# Fitting an antibody to the helical face of an HPF/RaiA protein

The target was an HPF/RaiA family ribosome-associated protein from Christiangramia: MMLNQIHYVKIPESPALSNFTNRKLDLLRRRYDTIQNLHVHFKLENTRHGNAKVCAIECTTPGFRIHASATREYFEHALKTAMNELIKQLEKRNAVLQIV

The starting binder was an antibody Fv, a pair of heavy and light variable domains: VH: EVQLLESGGGLVQPGGSLRLSCAASGFTLSYSNMGWVRQAPGKGLEWVSSIRAYGGRTYYADSVKGRFTISRDNSKNTLYLQMNSLRAEDTAVYYCAKISYDEASLVMDYWGQGTLVTVSS VL: DIQMTQSPSSLSASVGDRVTITCRASQYIDDYLNWYQQKPGKAPKLLIYSADYLESGVPSRFSGSGSGTDFTLTISSLQPEDFATYYCQQSDSDLRTFGQGTKVEIK

Here is the predicted structure of the unmutated complex.
């Protein structure tokens, strides 16, 4: 069973953010059929300019694991930014495997 | 400052071949998904082919599958479309397009000006 | 393949009119729907991506809406430079199919 897991680190759960996140993760699975597990963490981090919203994504595939994260003023933007990096890494790694 | 410039179009007889080129500047072509879109005279846009970043998977419309091949040369920052077994219905302006990762949109944000392919006896 | 159906195929309108163009996908595409404008002899130009995000430099009279399968492009007050053909396109899959287009003509 391939699962999406969404973790809210020391912050309240948000059904709206969870629904948004699952819709965006569904795109990743449709485009990259090698994805086994997706773990998403939402947290706040203190910065010199106040609290910032962090999204971290752990993606497992056969043979490798990718971590991508981003920090923005809104969790939804942080998620999309982390997804941009995850997509780039997935395509880079998939191209290397095709060489073998 | 992203620019795409298509070339290689022309007049060809049915059954012939052409190779289209798309020279890219302002970005590294191999780091982007890229695509070809065509438009027959007086008709709408038709997606033709795409290639994922880093020499990844290729995709083709059913109408061109087996006859057209998308490829790229990273040392020349150039995308290609090899068109074989050309038919009258392949007559069109062919556009090269860059695909954006921004906001996870995967949208065709930059287009070339097109190159005309005419297939006629 | 995901089929995209636009309506209407053409329309006639006057400067200042509100124009609405619709696009329907044959299957669920979330918000991965883009709108392009094309003028005769020119390459298509991106207007709206992800259903309702306005591309930089596009006037605020353009707006997009919809999610799932049904999408709308609206021009709130048509200007002379807006007479063109408009295309929707899905980017949910690598097979990035277009609608057939809607020609907006001067009345």
């Amino acid at each position: 069973m391939m699962l999406n897991q969404i973790h809210y680190v020391k912050i309240p759960e948000s059904p709206a953010l969870s629904n948004f996140t699952n819709r965006k993760l569904d795109l990743l699975r449709r485009r990259y059929d090698t994805i086994q597990n997706l773990h998403v963490h939402f947290k706040l981090e203190n910065t010199r300019h106040g609290n910032a919203k962090v999204c971290a994504i752990e993606c497992t595939t056969p043979g490798f694991r990718i971590h991508a994260s981003a920090t923005r003023e809104y969790f939804e933007h942080a998620l999309k930014t982390a997804m941009n990096e995850l997509i780039k890494q997935l395509e880079k790694r998939n191209a290397v495997l095709q060489i073998v | 400052e992203v620019q795409l410039l298509e070339s290689g179009g022309g007049l060809v007889q049915p059954g012939g071949s052409l190779r289209l080129s798309c020279a890219a500047s302002g970005f590294t072509l191999s780091y982007s998904n890229m695509g070809w879109v065509r438009q027959a005279p007086g008709k709408g846009l038709e997606w033709v082919s795409s290639i994922r970043a880093y020499g990844g998977r290729t995709y083709y419309a059913d109408s061109v599958k087996g006859r057209f091949t998308i490829s790229r040369d990273n040392s020349k920052n150039t995308l290609y479309l090899q068109m074989n077994s050309l038919r009258a219905e392949d007559t069109a302006v062919y556009y090269c397009a860059k695909i954006s990762y921004d906001e996870a949109s995967l949208v065709m944000d930059y287009w070339g000006q097109g190159t005309l392919v005419t297939v006629s006896s | 393949d995901i089929q995209m159906t636009q309506s209407p195929s053409s329309l006639s309108a006057s400067v200042g009119d509100r124009v609405t163009i619709t696009c329907r996908a044959s299957q669920y595409i979330d918000d991965y729907l883009n709108w392009y404008q094309q003028k005769p002899g020119k390459a298509p130009k991106l207007l709206i991506y992800s259903a309702d995000y306005l591309e930089s430099g596009v006037p605020s009279r353009f707006s997009g809406s919809g999610s799932g399968t049904d999408f709308t492009l609206t021009i709130s007050s048509l200007q002379p430079e807006d007479f063109a053909t408009y295309y929707c396109q899905q980017s949910d899959s690598d097979l990035r199919t277009f609608g057939q287009g809607t020609k907006v003509e001067i009345k």

The site was largely helical and rich in positive charge. The light chain faced target Arg23, Lys24, Leu27 and Arg30, the heavy chain covered target Tyr32 and the helix bearing Asn84, Ile87 and Glu91, and both met at target Arg31. Binder residues are labelled heavy or light and numbered sequentially along each chain.

Every structure was predicted, and every effect was obtained by comparing computed interfaces, with nothing measured. Each mutant added two substitutions to the best design so far, called the working design.

## Heavy alanine 53 to serine and aspartate 102 to glutamine

Heavy Ala53 hydrogen-bonded to target Glu91 through its backbone, while heavy Asp102 grazed target Asn84. The mutant scored far above the start and became the working design. The serine bonded to target Glu91 and, through its backbone, Asn94, while the glutamine remained peripheral. The added hydroxyl may have suited the target's carboxylate, though neither substitution was tested alone.

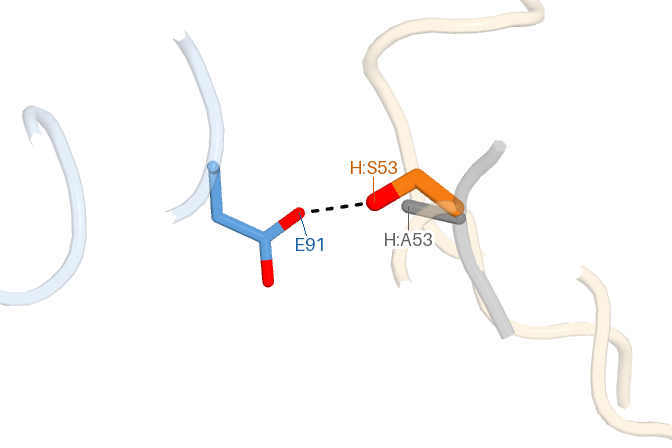
Heavy alanine 53 to serine beside target Glu91, with the old binder laid onto the new pose, the old side chain gray, the new orange and the target blue. Only one of the repeated predictions is pictured each time, with dashes for its possible hydrogen bonds; some don't hold up in repeat predictions, and the text doesn't count them.

## Heavy glutamate 103 to serine and light tyrosine 28 to leucine

Heavy Glu103 hydrogen-bonded to target Thr81 and, by its backbone, Asn84; light Tyr28 brushed target Arg23. The modelled interaction became much weaker, and no reliable pose emerged. Serine may have been too short to replace the glutamate's bonds.

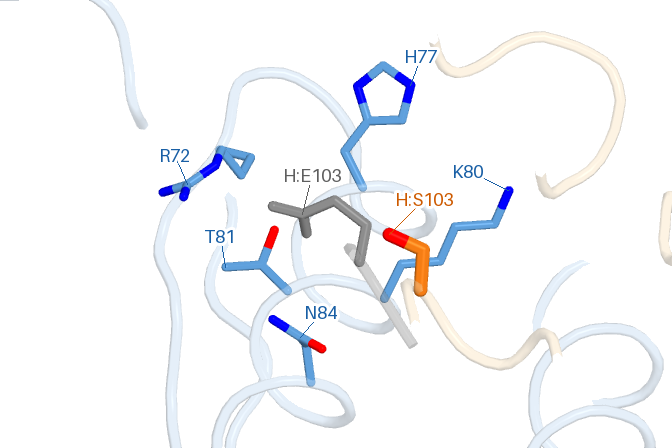
Heavy glutamate 103 to serine, with target Arg72, His77, Lys80, Thr81 and Asn84.

## Heavy tyrosine 101 to lysine and light tyrosine 53 to leucine

Heavy Tyr101 bonded to target Tyr32 and lay against Ile87, while light Tyr53 rested on target His77. This mutant scored far below the working design and could not be placed confidently. Losing two rings while adding positive charge near a basic surface was a plausible cause.

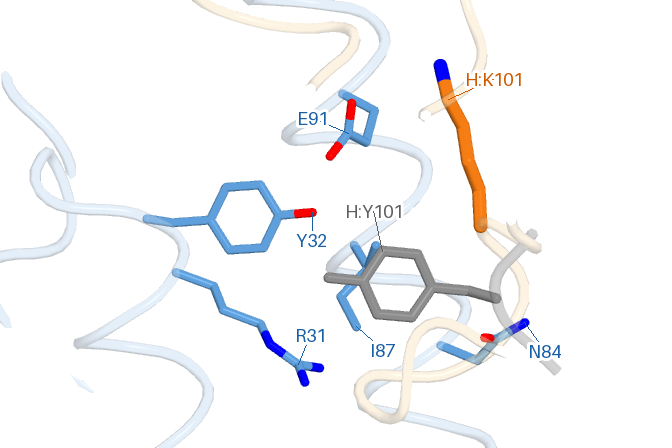
Heavy tyrosine 101 to lysine, overlaid on the earlier pose near target Tyr32, Ile87 and Glu91.

## Light glutamate 55 to glutamine and arginine 96 to tyrosine

Neither original residue touched the target consistently. The modelled interaction grew stronger, and both substitutions were kept. The new residues also lacked steady contacts, so direct bonding did not explain the gain. Elsewhere, heavy Ala104 settled against target Lys80 and light Tyr28 bonded to target Arg23, suggesting an indirect adjustment.

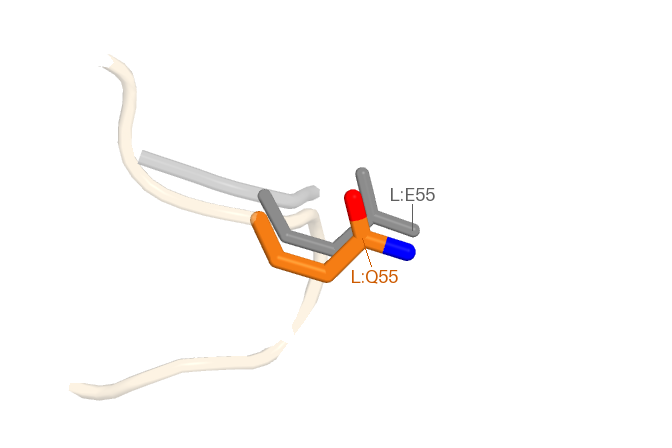
Light glutamate 55 to glutamine, with no target residue close enough to draw.

## Light serine 50 to glutamate and serine 93 to glutamine

Light Ser50 hydrogen-bonded to target Lys80, and light Ser93 skimmed target Arg31. The pair scored far below the working design. The glutamate nevertheless formed salt bridges with target Lys24 and Lys80, while the glutamine found no lasting partner. Heavy Ala104 lost its packing on target Lys80 and heavy Tyr54 its bond to target Asp33, perhaps outweighing the new bridges.

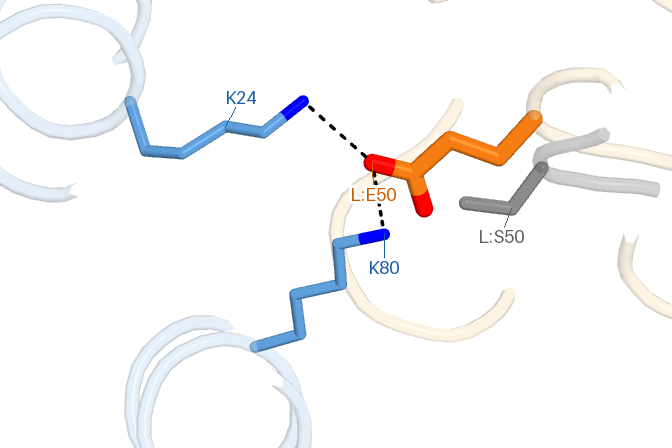
Light serine 50 to glutamate, with target Lys24 and Lys80.

## Heavy tyrosine 31 to tryptophan and leucine 106 to aspartate

Heavy Tyr31 lay against target Ala95, and heavy Leu106 against target Arg31. A much weaker modelled interaction followed, without a dependable pose. The cost of burying a carboxylate, or the larger ring's bulk, may have been responsible.

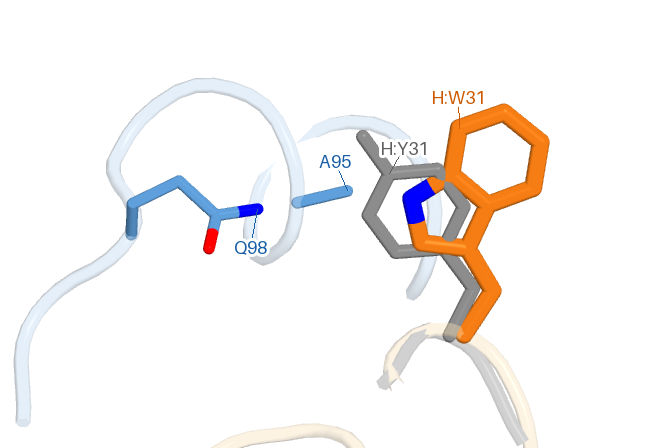
Heavy tyrosine 31 to tryptophan, overlaid on the earlier pose near target Ala95 and Gln98.

## Heavy serine 53 to alanine and light tyrosine 53 to phenylalanine

Heavy Ser53 bonded to target Glu91 and Asn94, and light Tyr53 leaned on target Lys80. Without the two hydroxyls, the mutant scored below the working design. The phenylalanine packed against target His77 and Lys80, but the alanine only grazed target Asn94, making the serine's lost bonds the likelier cause.

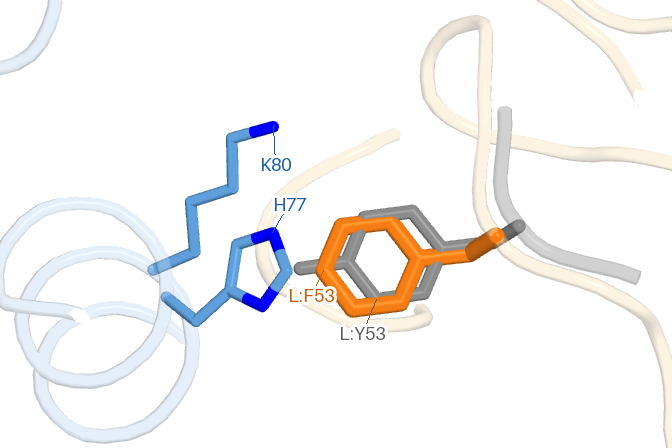
Light tyrosine 53 to phenylalanine, with target His77 and Lys80.

## Heavy leucine 106 to valine and light tyrosine 32 to phenylalanine

Heavy Leu106 touched target Arg31; light Tyr32 covered target Lys24 and Leu27 and hydrogen-bonded to the lysine. The modelled interaction weakened sharply, leaving the pose uncertain. Although conservative, these substitutions may have removed needed reach or a useful hydroxyl.

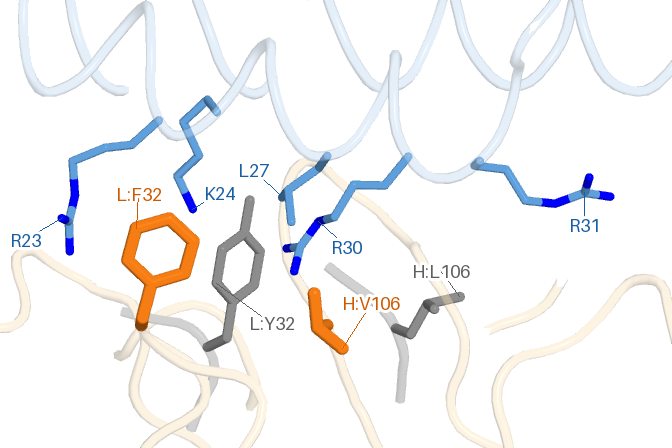
Light tyrosine 32 to phenylalanine and heavy leucine 106 to valine, with target Lys24, Leu27 and Arg31.

## Light tyrosine 28 to phenylalanine and aspartate 92 to tyrosine

Light Tyr28 packed against and bonded to target Arg23, while the backbone of light Asp92 bonded to target Arg31. The mutant scored above the working design and replaced it. The phenylalanine preserved the packing, and the new tyrosine made backbone bonds to both target Arg30 and Arg31. Better loop seating was a possible reason, but the two contributions were not separated.

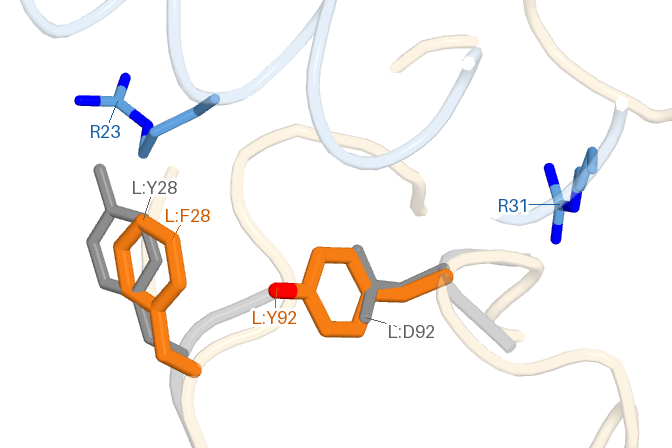
Light aspartate 92 to tyrosine and tyrosine 28 to phenylalanine, with target Arg23 and Arg31.

## Heavy tyrosine 54 to phenylalanine and light aspartate 31 to leucine

Heavy Tyr54 bonded to target Asp33 and Thr34 and lay against Tyr32 and Asn94. Light Asp31 formed salt bridges with target Lys24 and Lys80. The modelled interaction was far weaker, with no trustworthy pose, probably because neither nonpolar replacement could supply those polar contacts.

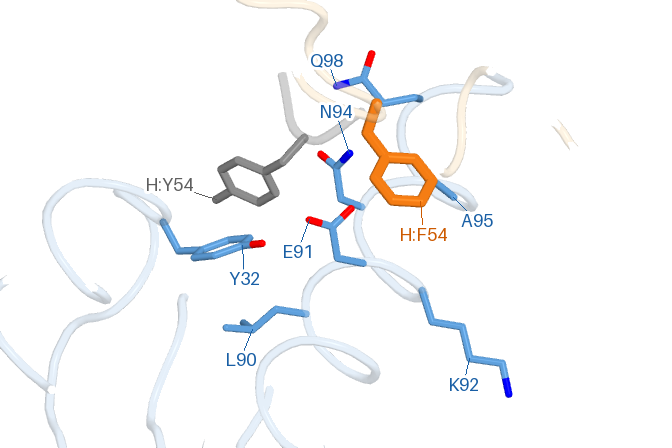
Heavy tyrosine 54 to phenylalanine, overlaid on the earlier pose near target Tyr32, Glu91 and Asn94.

## Light tyrosine 32 to phenylalanine and serine 91 to tyrosine

Light Tyr32 rested on target Lys24 and Leu27, and light Ser91 made a backbone bond to target Arg31. The result scored far below the working design. The pose shifted, with both new rings against target Leu27, and heavy Arg52 lost hold of target Arg31. A ring replacing the small serine may have displaced the binder.

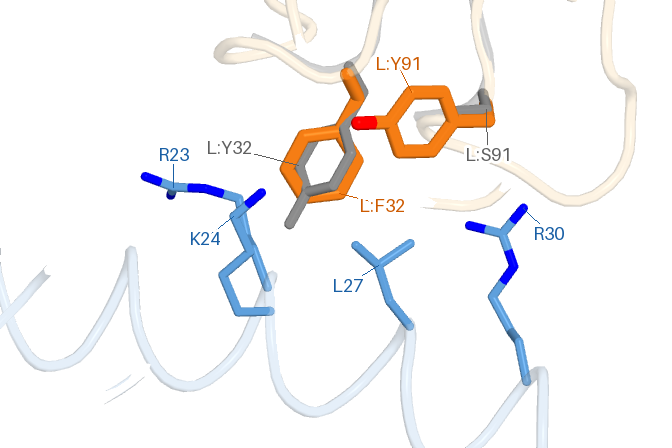
Light tyrosine 32 to phenylalanine and serine 91 to tyrosine near target Arg23, Lys24, Leu27 and Arg30, with the old binder laid onto the new pose.

## Heavy glutamate 103 to tyrosine and light aspartate 31 to tryptophan

Heavy Glu103 held target Thr81 and Asn84, while light Asp31 paired with target Lys24 and Lys80. Exchanging both acids for aromatics greatly weakened the modelled interaction. No convincing pose remained, possibly reflecting lost charge complementarity and added bulk.

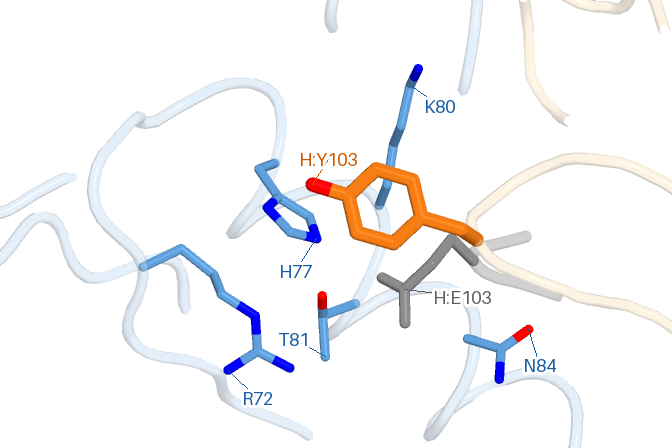
Heavy glutamate 103 to tyrosine, overlaid on the earlier pose near target Lys80, Thr81 and Asn84.

## Heavy glutamine 102 to tyrosine and light serine 91 to alanine

Heavy Gln102 scarcely reached target Asn84, and light Ser91 bonded through its backbone to target Arg31. The mutant scored about level with the working design, which was retained. Both contacts persisted, suggesting that neither depended on the original side chain.

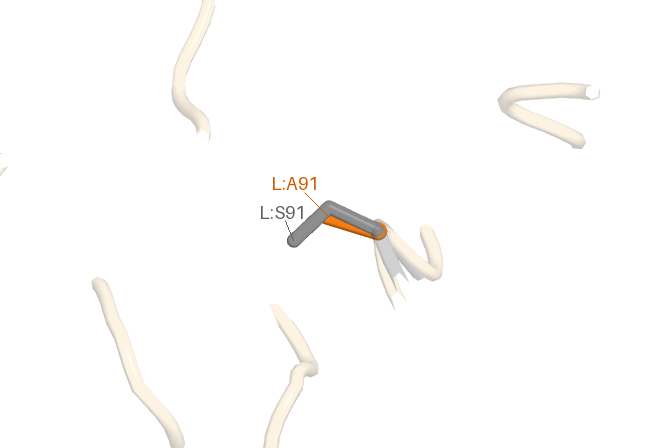
Light serine 91 to alanine, with no target residue near enough to show.

## Heavy serine 53 to methionine and light serine 93 to proline

Heavy Ser53 bonded to target Glu91, and the backbone of light Ser93 to target Arg31. The modelled interaction hardly changed, and neither substitution was adopted. The methionine packed against target Glu91 and Ala95, while the proline kept the backbone bond and touched target Arg30. Packing may have compensated for the lost hydroxyl.

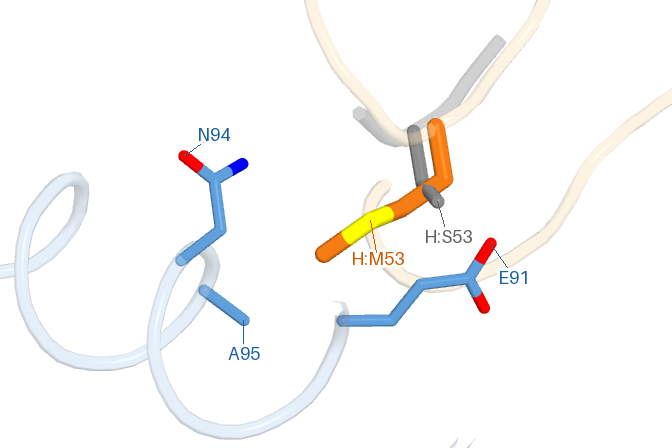
Heavy serine 53 to methionine, with target Glu91, Asn94 and Ala95.

## Heavy leucine 106 to tyrosine and light phenylalanine 28 to glutamine

Heavy Leu106 and light Phe28 lay against target Arg31 and Arg23, respectively. Their replacement weakened the modelled interaction. The tyrosine kept the packing and bonded to target Tyr32 and Glu91, but heavy Tyr101 lost its own bond to target Tyr32, and the glutamine made no stable contact. The additions apparently failed to repay the losses.

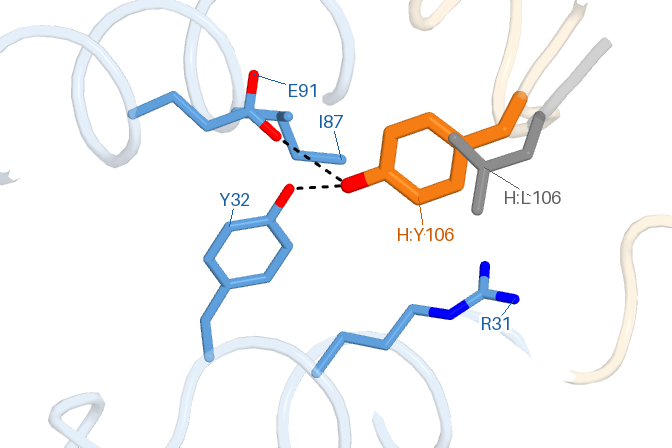
Heavy leucine 106 to tyrosine, with target Arg31, Tyr32, Ile87 and Glu91.

## Heavy arginine 52 to glutamate and light serine 93 to alanine

Heavy Arg52 packed against target Arg31 and bonded to its backbone; light Ser93 made a backbone bond to the same residue. This mutant scored below the working design. The glutamate had no steady contact and the alanine only a glancing one, suggesting that reach and hydrogen bonding mattered more here than opposite charge.

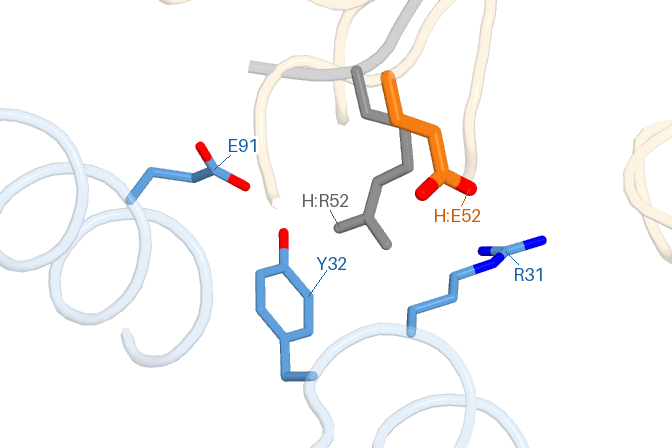
Heavy arginine 52 to glutamate, with target Arg31, Tyr32 and Glu91.

## Heavy leucine 106 to phenylalanine and light serine 91 to histidine

Both original residues met target Arg31, the leucine by packing and the serine through its backbone. The modelled interaction got weaker. Both contacts survived and so did not explain the decline, although crowding by the larger side chains was possible.

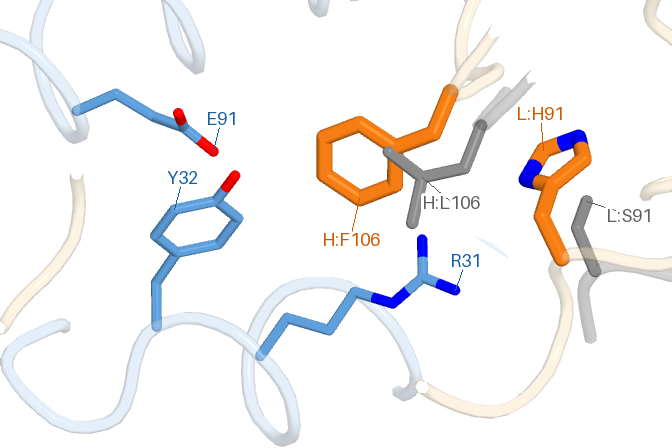
Heavy leucine 106 to phenylalanine and light serine 91 to histidine, with target Arg31, Tyr32 and Glu91.

## The final design and the target's preferences

The best design carried heavy Ser53 and Gln102 with light Phe28, Gln55, Tyr92 and Tyr96. It scored far above the start, and its interface was predicted with confidence.

Final sequence: VH: EVQLLESGGGLVQPGGSLRLSCAASGFTLSYSNMGWVRQAPGKGLEWVSSIRSYGGRTYYADSVKGRFTISRDNSKNTLYLQMNSLRAEDTAVYYCAKISYQEASLVMDYWGQGTLVTVSS VL: DIQMTQSPSSLSASVGDRVTITCRASQFIDDYLNWYQQKPGKAPKLLIYSADYLQSGVPSRFSGSGSGTDFTLTISSLQPEDFATYYCQQSYSDLYTFGQGTKVEIK

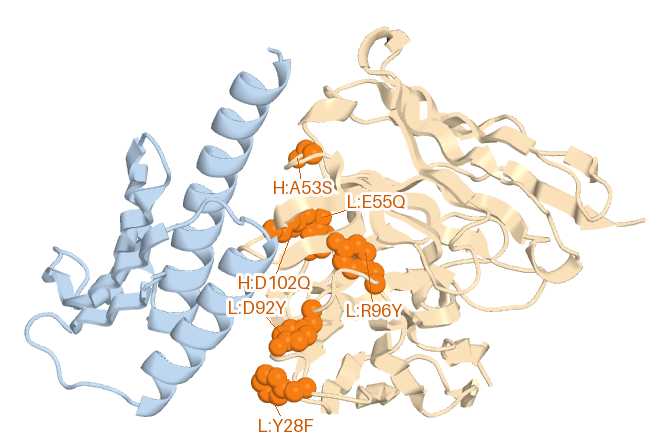
The whole final complex, with the target pale blue, the binder pale orange and side chains differing from the start as orange spheres.

The predictions favored acids at light 30, 31 and 94, paired with the basic patch of target Arg23, Lys24, Arg31 and Lys80. Around target Arg31 they favored heavy Arg52, a medium aliphatic leucine at heavy 106, and backbone bonds from light 91 to 93, with a small side chain at light 91. Rings at light 28, 32 and 53 covered target Arg23, Lys24, Leu27, His77 and Lys80.

On the heavy chain, the preferred pattern had Tyr54 and Tyr101 hydrogen-bonding to the target loop from Tyr32 to Thr34, with heavy Glu103 and Ala104 holding target Thr81 and Asn84. Heavy 53 appeared to need a side chain that engaged target Glu91, whether by hydrogen bonding or packing, while heavy 102 seemed tolerant.

Because substitutions came in pairs, these preferences remained inferences. The predictions argued against stripping hydroxyls from heavy Tyr54 or light Tyr32, replacing the acids at heavy 103 or light 31, enlarging light 91, or exchanging heavy Leu106. They also discouraged adding acids merely because the site was basic: every mutant that did so scored below its working design.